# Engineering a nanobody against a DUF427 protein

The target was a DUF427 domain-containing protein from a Rhodospirillaceae bacterium: MSNKSPGFERKPDYPLSISKADGRVQVMYRGEKLAESTRALRMTESTYDPVFYIPKGDVRLELLEATDHSTHCPFKGDASYWSIASGGATAVNAVWAYETPYDEVAEITGALAFYASKVDAIEFDAN

The starting binder was a nanobody of 119 residues: QVQLVESGGGLVQAGGSLRLSCGASGTDDIPYIMGWYRQASGKQRELVASIYSDGGTNYADSVKGRFTISRDNAKNTVYLQMNSLKPEDTAVYYCKASLKRGNYYQVYWGQGTQVTVSS

Modelled complex:
Amino acid sequence: MSNKSPGFERKPDYPLSISKADGRVQVMYRGEKLAESTRALRMTESTYDPVFYIPKGDVRLELLEATDHSTHCPFKGDASYWSIASGGATAVNAVWAYETPYDEVAEITGALAFYASKVDAIEFDAN
Amino acid sequence: QVQLVESGGGLVQAGGSLRLSCGASGTDDIPYIMGWYRQASGKQRELVASIYSDGGTNYADSVKGRFTISRDNAKNTVYLQMNSLKPEDTAVYYCKASLKRGNYYQVYWGQGTQVTVSS
Repeated sequence: MSNKSPGFERKPDYPLSISKADGRVQVMYRGEKLAESTRALRMTESTYDPVFYIPKGDVRLELLEATDHSTHCPFKGDASYWSIASGGATAVNAVWAYETPYDEVAEITGALAFYASKVDAIEFDAN
Repeated sequence: QVQLVESGGGLVQAGGSLRLSCGASGTDDIPYIMGWYRQASGKQRELVASIYSDGGTNYADSVKGRFTISRDNAKNTVYLQMNSLKPEDTAVYYCKASLKRGNYYQVYWGQGTQVTVSS
């Protein structure tokens, strides 16, 4: 069964593109490397800054705690959230993913994204 | 175009000293972090020392007490003072800098400078 975006049906020209980042993405939090990936996707959407989506296999999931927070995007679907719990500190709902995204953005299924303001740094080392 | 240019490498006897420099050109931005990495023949590139724009530093255990990293933000230049050099320090030394690009940092690397420590 298709999972079509009502947003793209209404606004087929909505600016959203997904491409391979083509390099190494690294996410740092309180002196720890939370993620390191050469398989990340880069999303550019509307007027927002680019977002890296990182496969779960390249993320230290043991430092993440799922929460009951959820949001909805008419273009992407429902987002699930995680907090970062490391060294006695918590960055609340700092990480999100679309576990069942709409067909138009199916490439990001289950990949994790990080709020830049809630981590120390997101670094990109291009090939 | 951002470019990182290393200098100061060369051949030195064990126990000697070298000072490496790396300048970042093509930007007015101050890099968030600058650092030195090294790669010995047949090995992976490893961190030697790094320094944040606010002066915070990190060192590999193998160089603590012997190497000192410093930076001059006005010149976008990082230095590595290497004292009490050992043959095990022989490697190509690479400069790294991370500059802000919106909500993330773009990493840049220099071409490397050879350091050879003879016994």

Residues are numbered sequentially along each chain, without an antibody numbering scheme. All structures and binding effects were computed, and none was tested by experiment.

The site centered on a target strand running from Asp120 to Asp125, which offered backbone hydrogen bonds, nonpolar surface and acidic side chains. The nanobody's CDR3 lay along it, with Tyr105 and Val107 bonding backbone to backbone. Binder Ser98 and Trp109 hydrogen-bonded to target Glu123 and Asp125, respectively. Nearby, binder Tyr104 rested on a hydrophobic patch, and binder Asn103 met a target loop at Asp49 and Pro50.

Each mutant was made from, and compared with, the best design so far, called the incumbent.

## Position 32 and the paired strand

The Y32L mutant was superior to the starting design by the score. In CDR1, Tyr32 had rested against target Ala121, whereas the smaller leucine only grazed that residue and its neighbor Asp120. Elsewhere, binder Lys96 gained a salt bridge to target Glu123. Since leucine made so little contact itself, removing the ring may have helped by letting the nanobody settle differently. Y32L was carried forward.

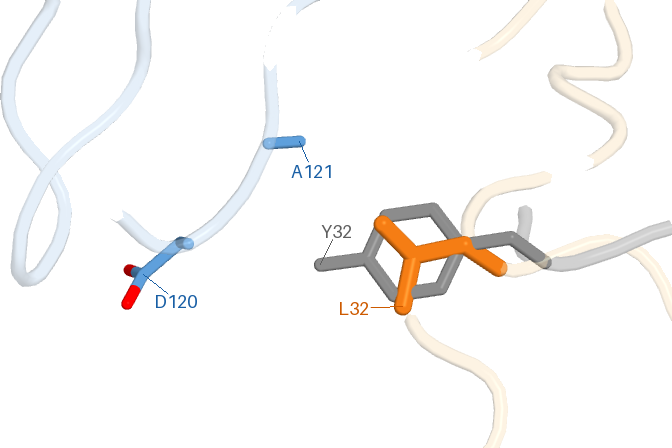
Y32L is shown with the old side chain in gray, the new one in orange, and target Asp120 and Ala121 in blue. Only one of the repeated predictions is pictured each time, with dashes for its possible hydrogen bonds; only those that persist from model to model count as bonds in the text.

I33R/N58F/V107P was expected to be a far weaker binder, and no reliable complex could be modeled. In the incumbent, Ile33 of CDR1 had brushed target Glu123, and Asn58 of CDR2 had made no lasting contact. Val107 had lain against target Glu123, Phe124 and Asp125 while bonding to the Phe124 backbone. Proline lacks an amide hydrogen and fits poorly in paired strands, making V107P a plausible cause, although it was not tested alone.

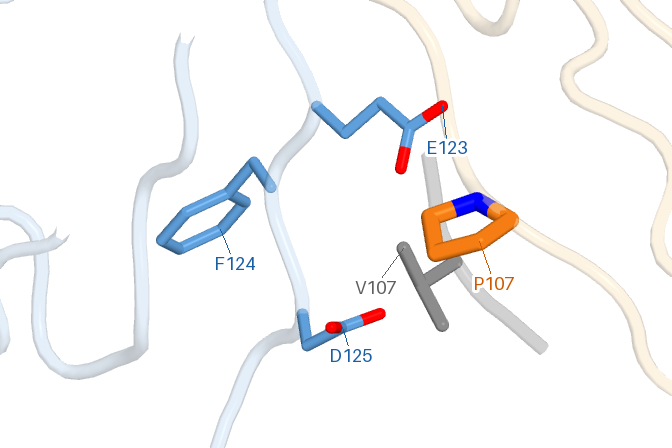
V107P is shown beside target Glu123, Phe124 and Asp125.

N58I/N103D/V107P was far inferior by the score and likewise gave no dependable structure. Besides altering the noncontacting position 58 and repeating the proline, it replaced binder Asn103, which had touched target Asp49 and hydrogen-bonded to the backbone of target Pro50. Aspartate there could have added charge repulsion, but the shared proline offered the simplest explanation for both mutants.

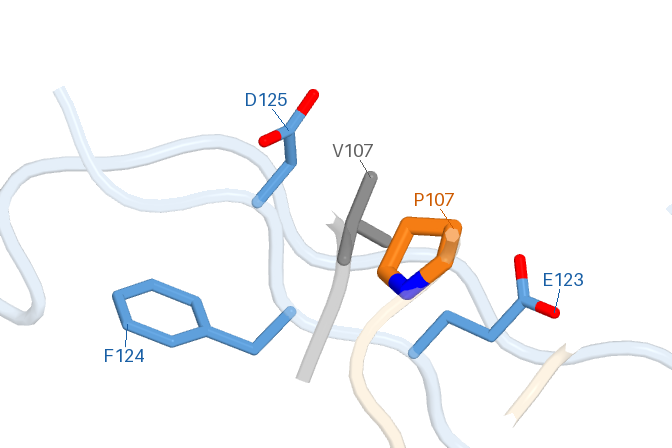
The V107P substitution of this mutant appears with target Glu123, Phe124 and Asp125.

## Around target Asp120 and Asp49

D28S/L32R/G56I was expected to be a stronger binder and became the incumbent. Binder positions 28 in CDR1 and 56 in CDR2 had no persistent contact before or after. At position 32, leucine's glancing touch gave way to an arginine that formed a salt bridge with target Asp120 and a hydrogen bond to its backbone. A long, positive side chain suited this acidic end of the strand and probably supplied the gain, though the other substitutions could have contributed.

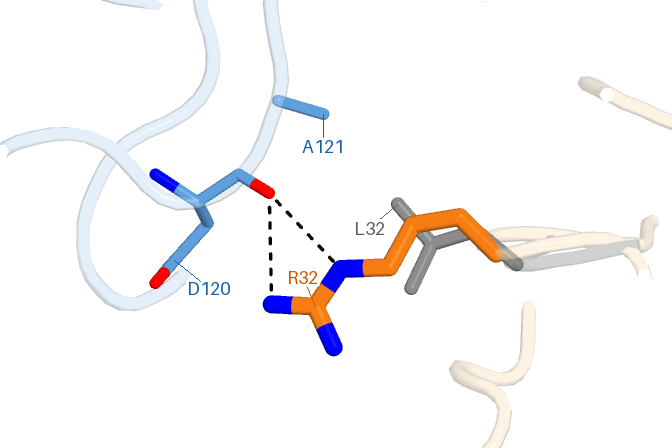
L32R is shown near target Asp120 and Ala121.

With N103E, the score was essentially unchanged, and the incumbent stayed. Glutamate lost the hydrogen bond to target Pro50 and brought a like charge close to target Asp49, but it still lay against that residue and also reached target Ala116. The added packing may have offset the costs, or the position may simply have mattered little.

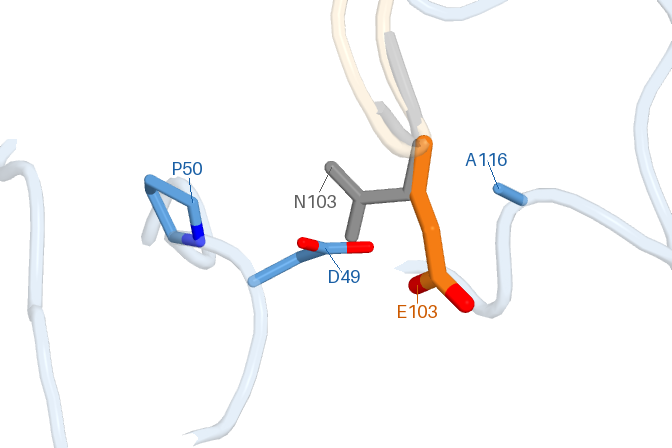
N103E is shown among target Asp49, Pro50 and Ala116.

R32I was inferior by the score. Isoleucine barely reached target Asp120 and made neither the salt bridge nor the backbone hydrogen bond. New packing between binder Trp109 and target Asp125 did not make up the difference. This single substitution isolated position 32 and supported the inference that arginine had driven the earlier gain. Arg32 was retained.

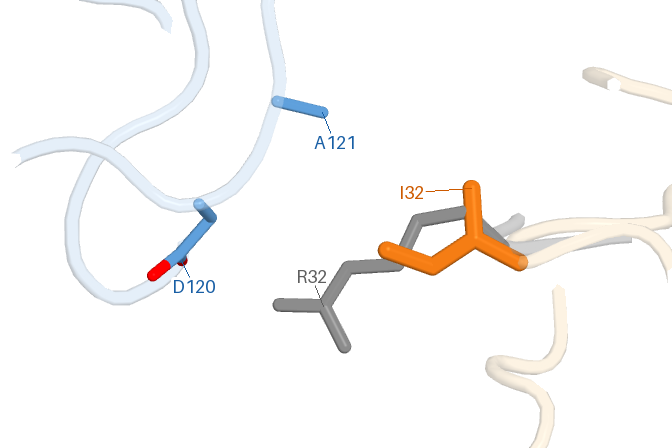
R32I appears next to target Asp120 and Ala121.

## The CDR3 tyrosines and their neighbors

Y52I/Y104N was expected to be a much weaker binder. Binder Tyr104 had covered target Phe52, Ile122 and Phe124 and hydrogen-bonded to target Arg42. Asparagine kept only the Phe52 and Ile122 contacts, and neighboring binder Asn103 lost its bond to target Pro50. In CDR2, Ile52 sat against target Asp120, which tyrosine had only skimmed, while binder Ile33 gained contact with target Met28. Losing a broad ring from the hydrophobic patch was the likelier cause, although the substitutions were not separated.

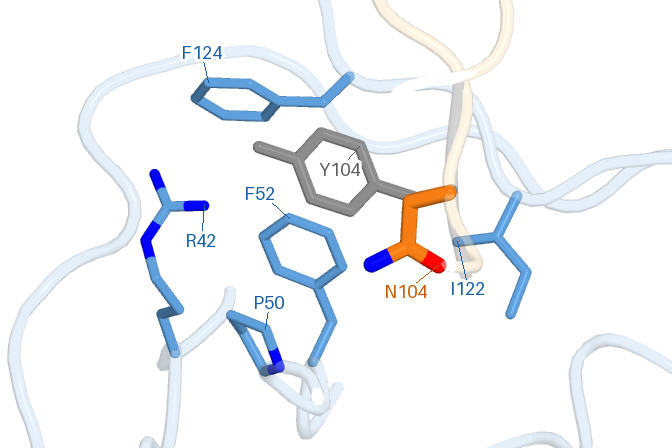
Y104N is shown with target Arg42, Pro50, Phe52, Ile122 and Phe124.

The I33V/S98T/Y105W mutant proved far inferior by the score. Trp105 preserved the tyrosine's packing against target Ala121 and Glu123 and its backbone bonds to target Ile122 and Phe124. However, binder Val33 lost the isoleucine's faint contacts, and Thr98 lost the serine's hydrogen bond to target Glu123. The salt bridge from binder Lys96 also disappeared, and Arg32 left target Asp120 to pair with Glu123. Binder Asn103 gained contact with target Ala116. Seemingly conservative changes had together rearranged the polar network, which probably explained the decline.

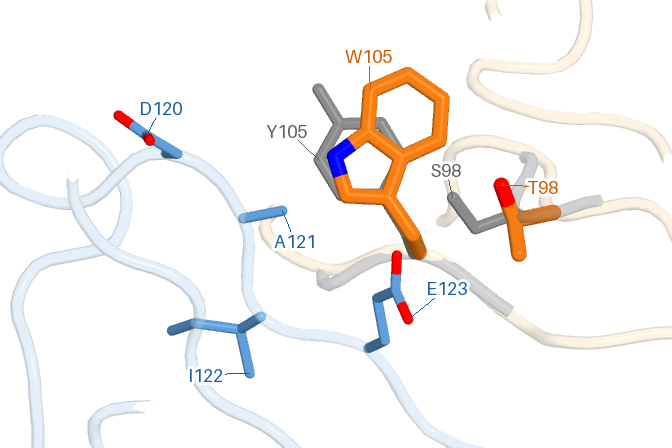
Y105W and S98T are shown along target Asp120, Ala121, Ile122 and Glu123.

N103L came out about level with the incumbent and was not adopted. Leucine maintained contact with target Asp49, but its side chain could not hydrogen-bond to target Pro50. Together with N103E, this suggested that the bond contributed little and that the position tolerated quite different chemistries.

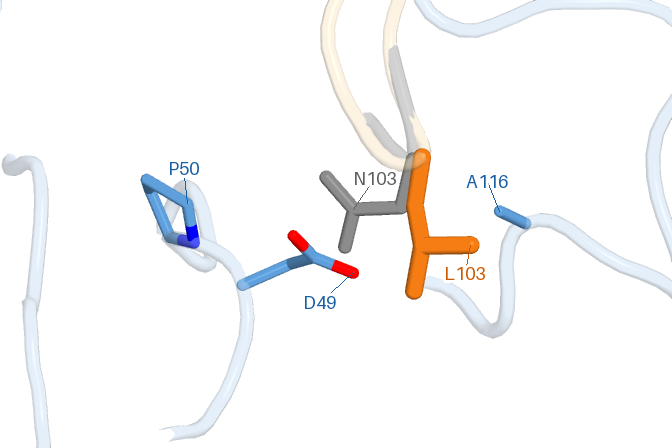
N103L appears with target Asp49, Pro50 and Ala116.

For Y52P/Y104T/Y105F, far weaker binding was expected, and the nanobody could not be placed with confidence. Binder Tyr52 had only brushed target Met28 and Asp120, but proline could have distorted CDR2. Threonine removed the ring that had covered the hydrophobic patch, while phenylalanine removed just a hydroxyl group. The result was consistent with a need for bulk at binder position 104, without establishing it.

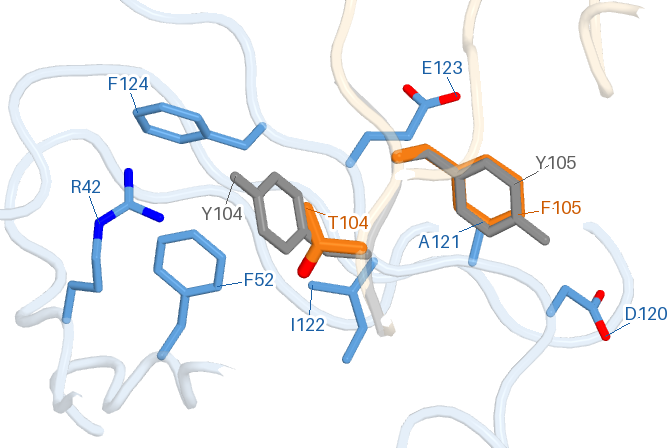
Y104T and Y105F are shown with target Arg42, Phe52 and the strand from Asp120 to Phe124.

G102R/Y105K was greatly inferior by the score and yielded no trustworthy complex. Binder Gly102 had made only marginal contact with target Asp49, yet glycine can permit turns that other residues strain. Lysine at position 105 could in principle keep the backbone bonds, but it lacked the flat ring that had lain over target Ala121 and Glu123. Either change could have been responsible; adding positive charge near an acidic surface was evidently not enough.

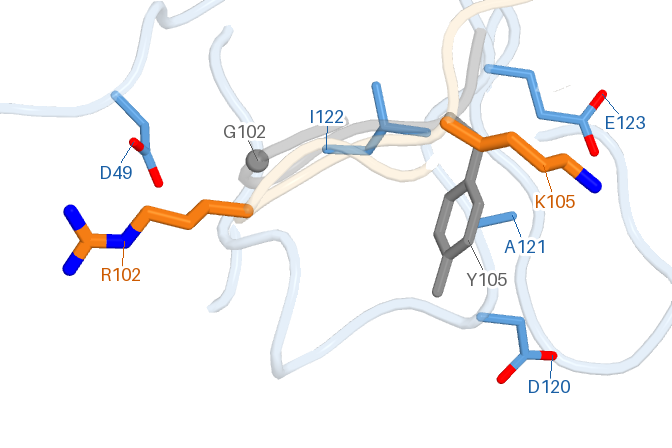
G102R and Y105K are shown with target Asp49 and the strand from Asp120 to Glu123.

## Polar positions in CDR2 and CDR3

S53D/Q106K was superior by the score and replaced the incumbent. Binder position 53 made no stable contact with either side chain. Gln106 had hydrogen-bonded to the backbone of target Phe124, which lysine only grazed. In the new model, binder Tyr52 sat more closely against target Asp120, and Tyr104 no longer bonded to target Arg42. These contacts did not clearly explain the improvement.

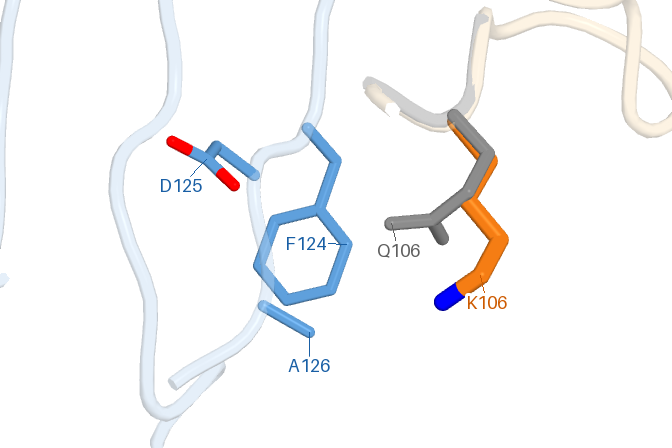
Q106K is shown beside target Phe124, Asp125 and Ala126.

K96D/N103G/Y104W was expected to be a far weaker binder, with no convincing bound arrangement. Aspartate replaced the lysine that had paired with target Glu123, potentially turning attraction into repulsion. Glycine removed the side chain that had met the target loop, and tryptophan may have been too large for the hydrophobic patch. Their separate effects could not be resolved.

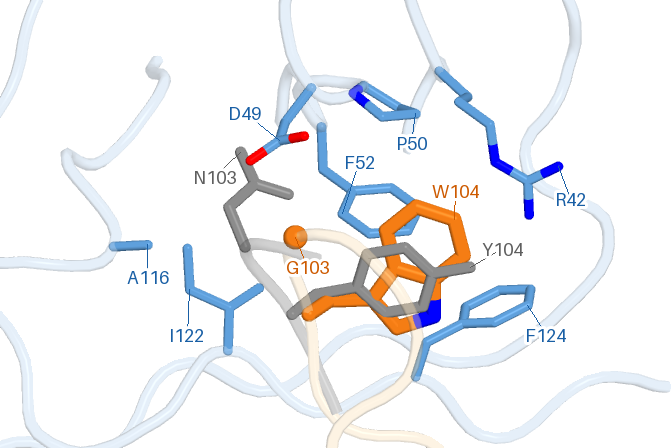
N103G and Y104W appear with target Arg42, Asp49, Pro50, Phe52, Ala116, Ile122 and Phe124.

S98H left the design far inferior by the score, and its binding geometry was uncertain. Binder Ser98 had both nestled against target Glu123 and hydrogen-bonded to it. Histidine can also form hydrogen bonds, so its bulk was the more likely problem. Threonine had lost this bond in an earlier combination, which was also consistent with a tight space.

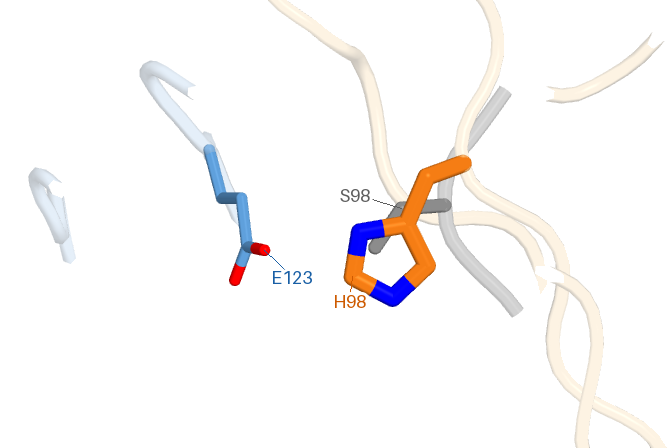
S98H is shown with target Glu123.

Y52M/N103R was expected to be a much weaker binder and produced no reliable model of the complex. Methionine replaced the ring resting on target Asp120, while arginine replaced the asparagine beside target Asp49 and Pro50. Because glutamate and leucine had been tolerated at binder position 103, arginine's greater length or positive charge might have been at fault, but so might the loss of Tyr52.

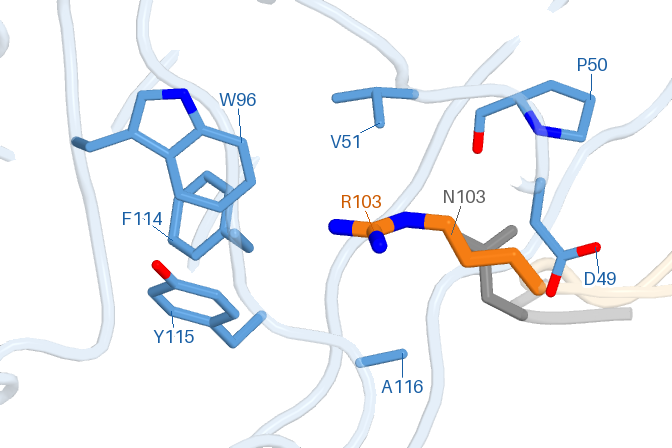
N103R is shown, with the mutant laid onto the earlier design's pose, near target Asp49, Pro50, Val51, Trp96, Phe114, Tyr115 and Ala116.

## The interface as a whole

The best design carried D28S/Y32R/S53D/G56I/Q106K. It was expected to be a far stronger binder than the starting nanobody, and its interface was modeled with confidence.

Its sequence was: QVQLVESGGGLVQAGGSLRLSCGASGTSDIPRIMGWYRQASGKQRELVASIYDDGITNYADSVKGRFTISRDNAKNTVYLQMNSLKPEDTAVYYCKASLKRGNYYKVYWGQGTQVTVSS

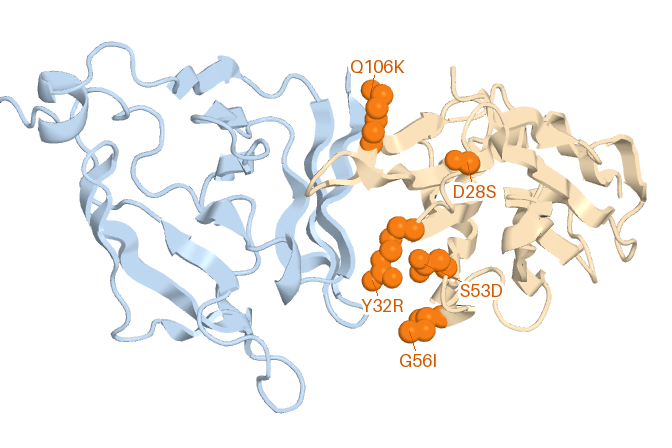
The final complex is shown with the target in pale blue, the binder in pale orange, and side chains that differ from the start as orange spheres.

The predictions favored a CDR3 paired with the target strand, with binder Tyr105 and Val107 supplying backbone bonds and packing, and Tyr104 covering target Phe52, Ile122 and Phe124. They also favored a partner for each acidic residue on that strand: a long, positive Arg32 for target Asp120, a positive Lys96 and a small, polar Ser98 for target Glu123, and the hydrogen-bonding framework Trp109 for target Asp125. Binder Tyr52 added packing at target Asp120, while binder position 103 accepted asparagine, glutamate or leucine.

The clearest things to avoid in the binder were a nonpolar replacement for Arg32 and a bulky residue at position 98. On the less direct evidence of combined substitutions, the predictions also disfavored proline at 107, a small polar residue at 104, lysine at 105 and a negative charge at 96.